Optimizing a nanobody against the sigma-70 factor of Actinomycetes RNA polymerase

The target is the DNA-directed RNA polymerase sigma-70 factor from Actinomycetes, possibly one domain of it: MITQPAIQGADAELISASWSQPEAFAELFDRYSAMLYRYVSKRLGPEPAEDLVGETFLVAFSRRKSYDLGYPDARPWLFGILTKLMARHHRTEAARYRALRRAPIDLDVESPADRVAAGATARAAGPALAGALAALPAKDRDVLLLIAWGDLTYEEAAQALDIPIGTVRSRLNRGRRKVRAALGDTNPMLRGQE
The binder is a nanobody, a single antibody domain, and the starting design is: QVQLVESGGGLVQAGGSLRLSCAASGRTDSILVVGWFRQAPGKEREFVAAINWSDGSAYYADSVKGRFTISRDNAKNTVYLQMNSLKPEDTAVYYCAALTPADGDPDSGNYDMYWGQGTQVTVSS

Structure prediction before any mutation:
Amino acid sequence: MITQPAIQGADAELISASWSQPEAFAELFDRYSAMLYRYVSKRLGPEPAEDLVGETFLVAFSRRKSYDLGYPDARPWLFGILTKLMARHHRTEAARYRALRRAPIDLDVESPADRVAAGATARAAGPALAGALAALPAKDRDVLLLIAWGDLTYEEAAQALDIPIGTVRSRLNRGRRKVRAALGDTNPMLRGQE
Amino acid sequence: QVQLVESGGGLVQAGGSLRLSCAASGRTDSILVVGWFRQAPGKEREFVAAINWSDGSAYYADSVKGRFTISRDNAKNTVYLQMNSLKPEDTAVYYCAALTPADGDPDSGNYDMYWGQGTQVTVSS
């Protein structure tokens, strides 16, 4: 085992260590705060993202003793907490998509790396995509975006949302179909998957 | 509902100390965790420290470990952040936040978070 400058370990090991040594929990924040921030920023914008990331980790800290240590990766657990907290922000999310649909005020700040990584397909379809996302039922949108923007697998999304994997597949299929119809049959697989 | 008021910010030279206070009022018996966050101009708000309301267990961001201490006085419903060995990089608006169960139902799995107004800390070199 090669020792790194930062403390390394499976997330479950950090969480269990935090039961007797609460300071160990800080490593989980260091590992995942940027990931959660980027995800919420895409959905709600940067200002709500700051609050929600902090809130997610406070909730996670308060519930750390109930974490199922059989899951070595805490990302689904953190996304699950975040998704539940985001339910309070449905109006903010809808308003953001409506604003992006009607007047995309300067979308040229996207980096060249995002464009090469297929972010250009999402940008080119921006107003139509924003409209399609606004029209999705919240449950379908959550599954779609956890996979597309949260980089979760189907199994990880099922864990995060506490739903059967068959439900993940049906919601994803329905969400993709509705987004494809709104975009005029643009292939959603170009939004940075594969 | 919970109200939070921060105090104790100010101007201090590098290497100095400040103690921030976060006074909680309202339905404070439902608070689960209190945290401190900070935001420097042009940067994301970042986590600083958190303390569990019931047992006083605490954790810290790596950037402040060993220099900052979070503590709680349950009788005063107040959380403190003792900041020692301050650096210019610690300059920010500091916010406290409290986490409660939504609608008073700890079993619902839903939470409310309340933020204070913020207090400015400026560390001069």

Residues are numbered sequentially along each chain, not by an antibody scheme. Every structure and every effect on binding described here is a computed estimate from a prediction model; none has been measured.

The modelled site lies on helices of the target and mixes greasy and charged surface. The target's P22, F25, A26 and F61 form one nonpolar area, and its L58 and V59 another. Acidic E50, D51 and E55 lie on one side, basic R63, R64 and K65 on another. In the starting design, the binder's Y59 packs on P22, E23, F25, A26 and F61 of the target. Its L99 packs on L58 and V59, M113 on E55 and L58, and Y111 on V59 and R63. The binder's S57 packs on P22 and hydrogen-bonds to R64, while its framework R45 forms salt bridges with E50 and D51. Each step below changes two binder residues in the best design so far.

The first step combines Y to H at position 59 with Y to R at position 111. If I had to sum up the pair in a word, it'd be worse, and by a wide margin in the prediction. The model finds no dependable placement for the altered binder, so there are no new contacts to compare. Both mutations replace a large aromatic ring that packs on the target, and R111 also brings positive charge near the target's R63 and R88, a likely source of repulsion. The starting design stays the best so far.

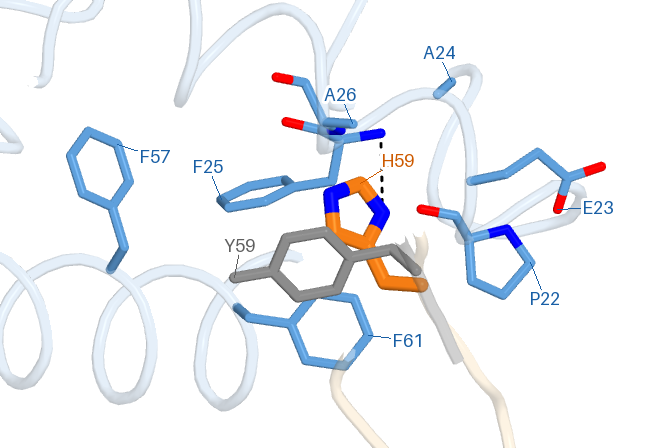
Close-up of Y to H at position 59, with the old side chain in gray, the new one in orange and target residues including P22, F25, A26 and F61 in blue. Throughout, dashed lines are the polar contacts of just the one model drawn; the text goes by what most predictions agree on, which may be fewer bonds.

The next step pairs N to Q at position 110 with M to F at position 113. Our model suggests that the pair enhances recognition of the target. N110 only grazes the target's K84, and Q110 has no lasting contact. M113 packs on the target's E55 and L58; F113 packs on E55, V59 and L85. The broad aromatic ring probably suits this partly nonpolar surface, even though the binder's R45 loses its salt bridge with E50. The best design so far now carries Q110 and F113.

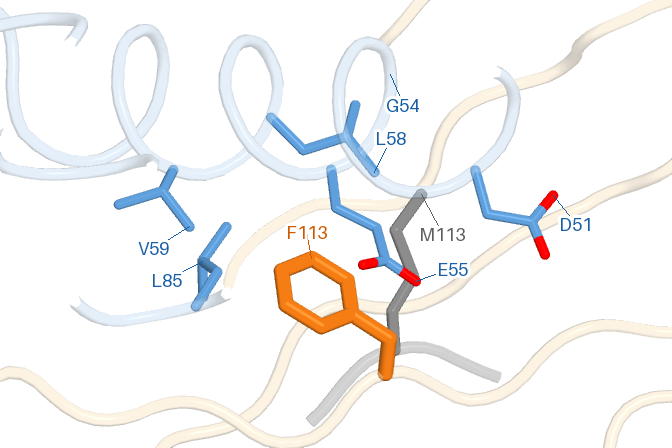
Close-up of M to F at position 113, with the target's E55, L58, V59 and L85 among the residues drawn.

Now Y111 becomes F and F113 becomes L. The double variant's predicted engagement with the target likely fades, and severely. Before the change, the binder's Y111 packs on V59 and R63 of the target and hydrogen-bonds to R63, while F113 covers E55, V59 and L85. Afterwards no reliable pose emerges. F111 lacks the hydroxyl of tyrosine and L113 lacks an aromatic ring, so either loss may contribute. The best design so far is unchanged.

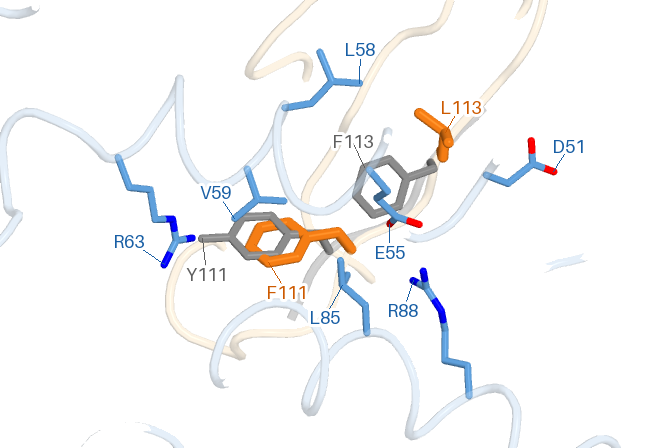
Close-up of Y to F at position 111 and F to L at position 113, with the target's E55, V59, R63 and L85 among the residues drawn.

The following step enlarges two alanines, A to L at position 58 and A to L at position 102. By the model's estimate, the pair appears to compromise binding. L58 of the binder still only skims the target's P22 and E23 and no longer reaches F61, while L102 merely brushes R88, as A102 did. The added bulk thus earns no firm contact of its own, and may fit poorly. The best design so far stands.

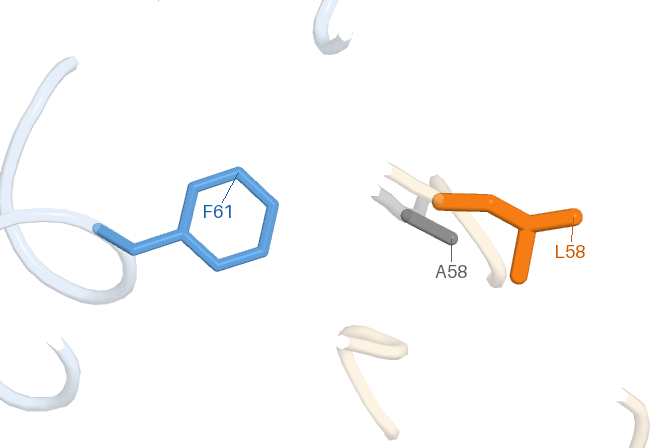
Close-up of A to L at position 58, with the target's F61 drawn.

Here Y59 becomes F and Q110 becomes S. When both mutations are introduced, the modelled complex with the target is tighter. The binder's F59 still packs on F25, A26 and F61 of the target, though it gives up E23. Position 110 has no steady contact before or after. A plausible reason is that phenylalanine, without a polar hydroxyl, suits this greasy area, but the pair does not isolate it. F59 and S110 join the best design so far.

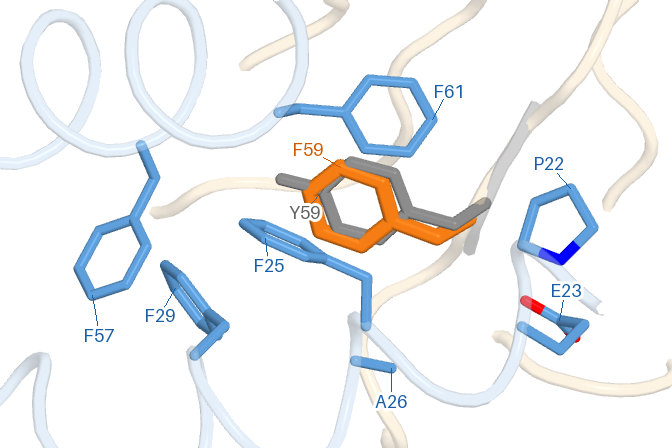
Close-up of Y to F at position 59, with the target's E23, F25, A26 and F61 among the residues drawn.

Next come L to Q at position 32 and F to G at position 59. If I had to sum up the combination in a word, it'd be worse, as a prediction. Q32 gains a hydrogen bond to the target's S62, where L32 had only a glancing contact. G59, however, has no side chain to pack on F25 and A26, and only grazes P22, E23 and F61. The lost ring probably outweighs the new hydrogen bond. Neither mutation is kept.

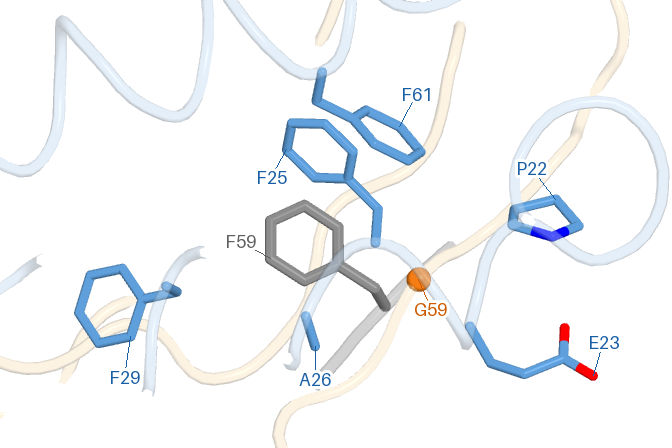
Close-up of F to G at position 59, with the target's P22, F25, A26 and F61 among the residues drawn.

This step places K at position 52 instead of N, and V at position 57 instead of S. Our model suggests that the pair strongly hinders recognition of the target. The binder's N52 lightly touches F61 and R64, and S57 packs on P22 and hydrogen-bonds to R64. No trustworthy pose remains after the change. K52 adds positive charge near the target's basic R64, and V57 cannot offer a side-chain hydrogen bond, so both may hurt. The best design so far keeps N52 and S57.

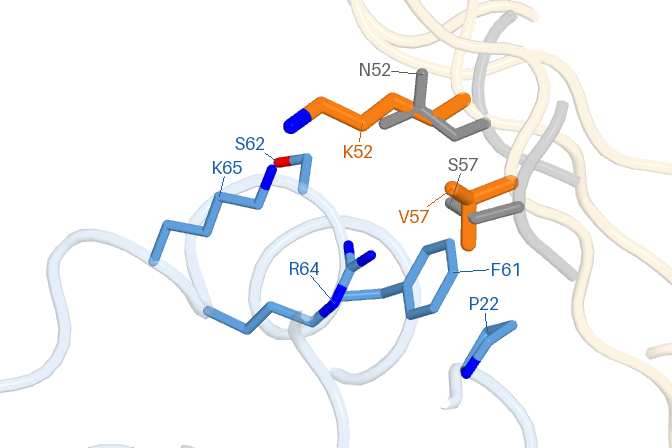
Close-up of S to V at position 57 and N to K at position 52, with the target's P22, F61, R64 and K65 among the residues drawn.

A97 now becomes W and F113 becomes Y. The variant's engagement with the target likely fades, with a large predicted drop. The small A97 barely meets the target's L58, while F113 packs on E55, V59 and L85. With the new pair, the model gives no pose firm enough to interpret. Tryptophan's size at a position that held alanine is one possible cause, and the hydroxyl added at 113 is another. The best design so far remains as it was.

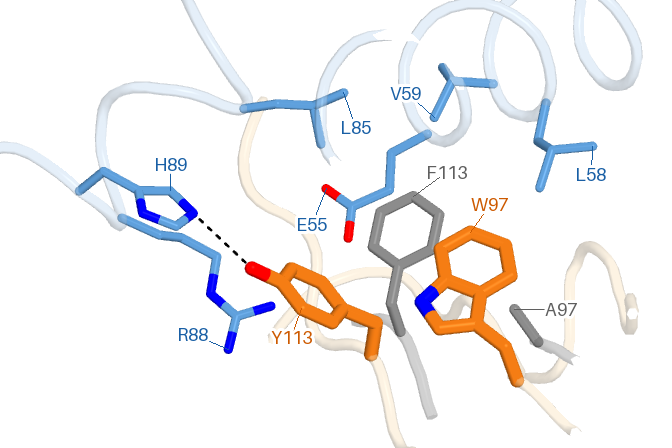
Close-up of F to Y at position 113 and A to W at position 97, with the target's E55, L58, V59 and L85 among the residues drawn.

The step after that tries N to S at position 52 and F to Y at position 59. In the prediction, the pair appears to be neutral. Y59 packs on the target's F25, A26 and F61 just as F59 does, so the added hydroxyl costs no listed contact there. S52 keeps a slight touch on F61 but loses R64, and the binder's S57 loses its hydrogen bond to R64. With no gain to justify a change, the best design so far is retained.

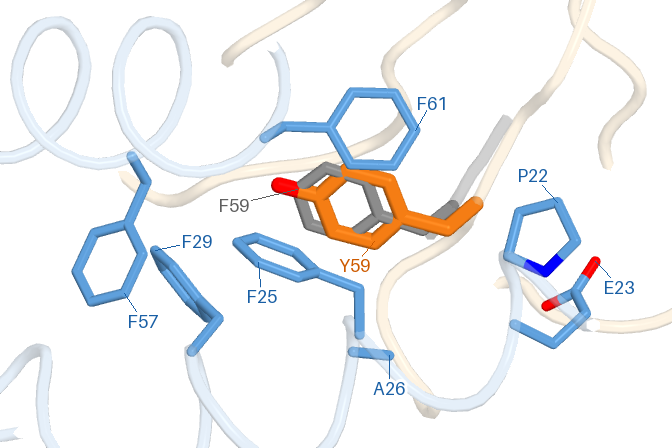
Close-up of F to Y at position 59, with the target's F25, A26 and F61 among the residues drawn.

Two aromatic swaps follow, F to W at position 59 and F to Y at position 113. When they are introduced together, the modelled complex with the target is much weaker. W59 keeps the contacts with F25, A26 and F61 and adds the target's F29. Y113 keeps E55 and L85, loses V59 and gains R88. The contact list therefore does not explain so large a drop, though a polar hydroxyl near V59 may be unwelcome. Both positions stay phenylalanine.

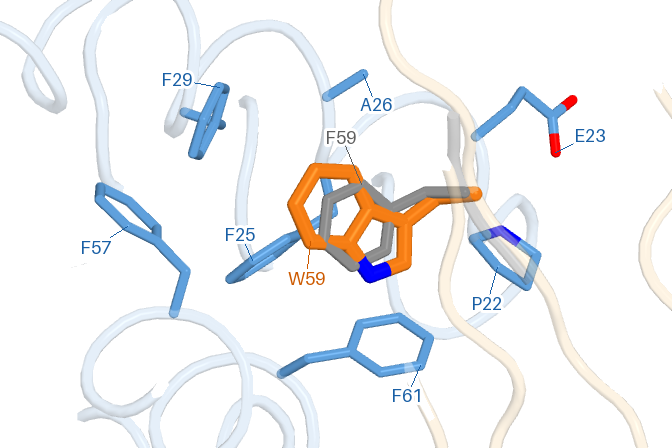
Close-up of F to W at position 59, with the target's F25, A26, F29 and F61 among the residues drawn.

The next pair is N to T at position 52 and S to D at position 57. If I had to sum it up in a word, it'd be better, on the model's estimate. T52 packs on the target's F61, which N52 only grazed. D57 still packs on P22 and now forms salt bridges with both R64 and K65. Negative charge facing two basic residues is the likeliest reason, with T52 perhaps helping. The best design so far now carries T52 and D57.

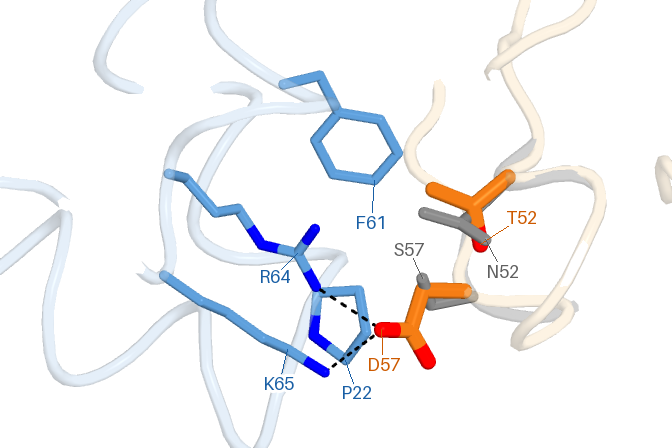
Close-up of S to D at position 57 and N to T at position 52, with the target's P22, F61, R64 and K65 drawn.

Position 32 then changes from L to G, and position 57 from D to E. Our model suggests that this pair hinders recognition of the target. E57 retains the packing on P22 and the salt bridges with R64 and K65, so its own contacts show no fault. G32 loses L32's faint touch on the target's S62, and the binder's E44 loses its hydrogen bond to Y37. Which mutation matters more is unclear. D57 and L32 remain.

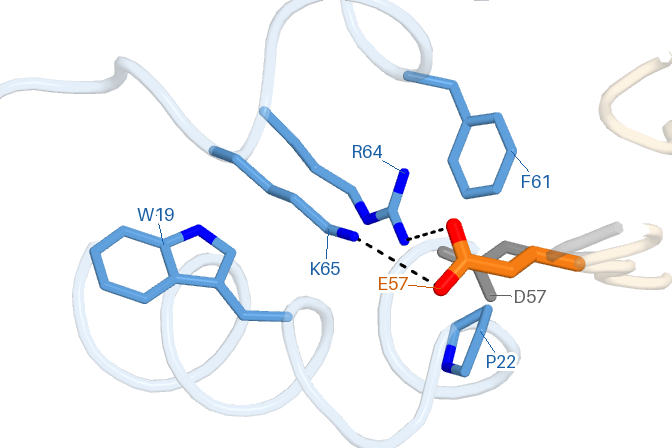
Close-up of D to E at position 57, with the target's P22, F61, R64 and K65 among the residues drawn.

Now F59 becomes Y and F113 becomes M. The variant's predicted engagement with the target likely remains steady. Y59 again packs on the target's F25, A26 and F61. M113 holds E55 and L58 but gives up V59 and L85. Flexible, nonpolar methionine seems an adequate substitute for phenylalanine here, despite its smaller reach. The best design so far keeps both phenylalanines.

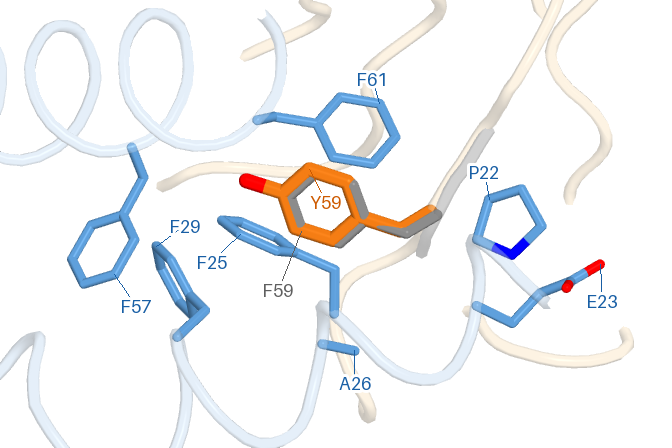
Close-up of F to Y at position 59, with the target's F25, A26 and F61 among the residues drawn.

The following step makes G to M at position 35 and L to V at position 99. According to the model, the pair appears to compromise binding badly. G35 lightly touches the target's L58, and L99 packs on L58 and V59. The altered binder has no pose worth reading in detail. M35 puts a long side chain where there was none, and V99 is shorter than leucine, so crowding and lost packing are both possible. Neither mutation is carried forward.

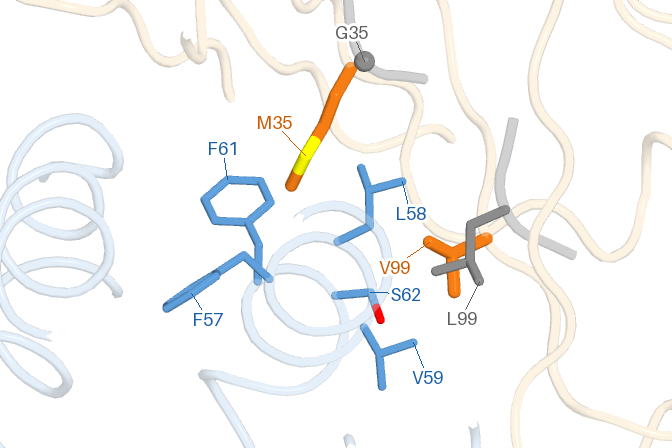
Close-up of L to V at position 99 and G to M at position 35, with the target's L58, V59, F61 and S62 among the residues drawn.

In this step D57 becomes K and G109 becomes T. When the two are introduced, the modelled complex with the target is far weaker. K57 still packs on the target's P22, but the salt bridges with R64 and K65 are gone. Position 109 only brushes K84 in either form. Reversing the charge beside two basic residues probably replaces attraction with repulsion. D57 is kept, as is G109.

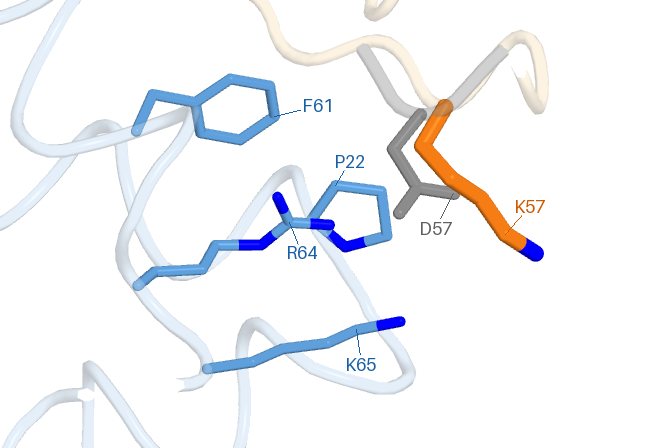
Close-up of D to K at position 57, with the target's P22, F61, R64 and K65 drawn.

Next, L99 becomes K and Y111 becomes Q. If I had to sum up the pair in a word, it'd be worse, in the model's view. K99 still packs on the target's V59 but loses L58, and its positive charge sits close to R63. Q111 makes no steady contact, whereas Y111 packs on V59 and L85 and hydrogen-bonds to R63. Lost packing and like charge both plausibly contribute. The best design so far is unchanged.

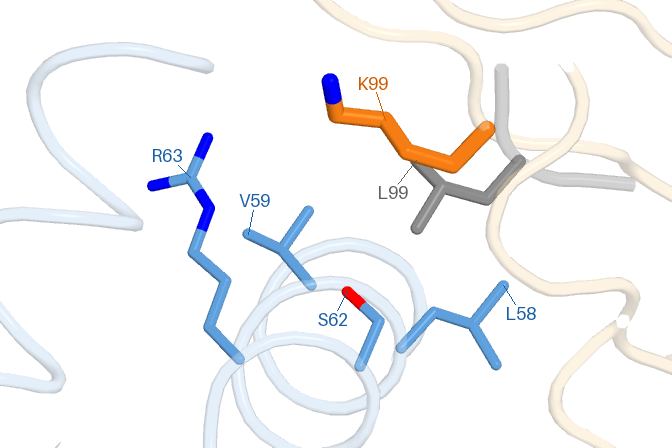
Close-up of L to K at position 99, with the target's L58, V59, S62 and R63 drawn.

The next step sets W in place of A at position 58 and M in place of A at position 97. Our model suggests that the pair does not affect recognition of the target. W58 packs on the target's E23, and M97 packs on E55 and L58, where both alanines had only light touches. More contact brings no predicted gain, perhaps because fitting the larger side chains carries a cost. The alanines stay.

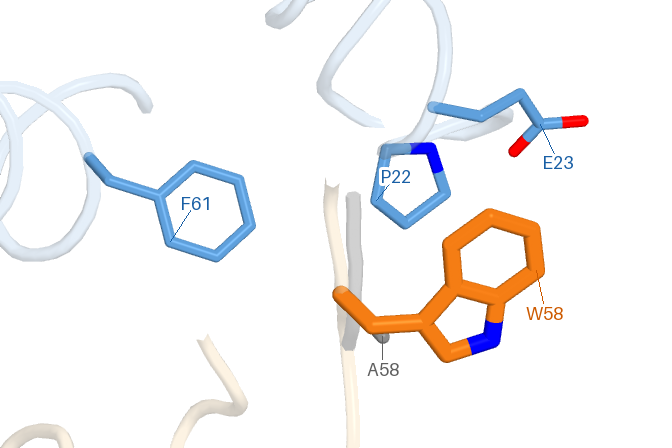
Close-up of A to W at position 58, with the target's P22, E23 and F61 drawn.

The best design overall is therefore the one with T52, D57, F59, S110 and F113, predicted to be far better than the start: QVQLVESGGGLVQAGGSLRLSCAASGRTDSILVVGWFRQAPGKEREFVAAITWSDGDAFYADSVKGRFTISRDNAKNTVYLQMNSLKPEDTAVYYCAALTPADGDPDSGSYDFYWGQGTQVTVSS

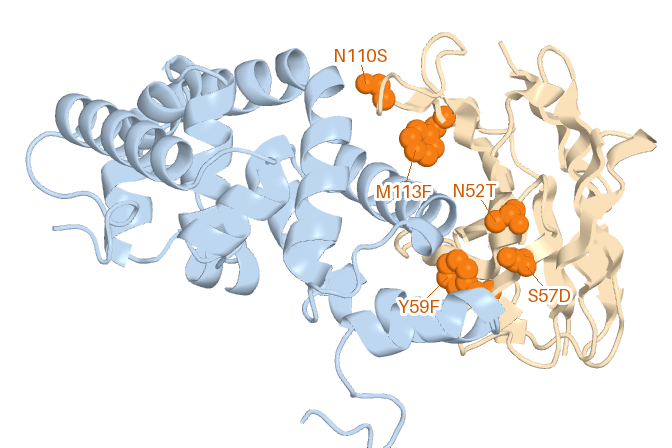
The whole final complex, with the target in pale blue, the binder in pale orange and the side chains that differ from the start as orange spheres.

Taken together, the predictions favor a binder that matches each part of this mixed surface. Position 59 wants a large aromatic side chain against the target's F25, A26 and F61. Phenylalanine and tyrosine look nearly interchangeable there, while the pairs containing histidine, glycine or tryptophan all fare worse. Position 113 favors phenylalanine, with methionine close behind; both pairs with tyrosine and the one with leucine do much worse, though a partner mutation was always present. Position 57 favors aspartate, facing R64 and K65. Lysine there is best avoided, and glutamate is doubtful despite keeping the same salt bridges. Beside it, threonine at 52 accompanies a gain, serine looks neutral and lysine is a risk.

Positions 99 and 111 are best left as leucine and tyrosine, since every pair that changes either one is predicted to be worse. Near the target's R63, R64 and K65, added positive charge is a poor bet. Extra bulk at positions 58 and 97 has shown no benefit, even where it adds contacts. Because mutations came in pairs, these remain preferences to test one at a time, not settled rules.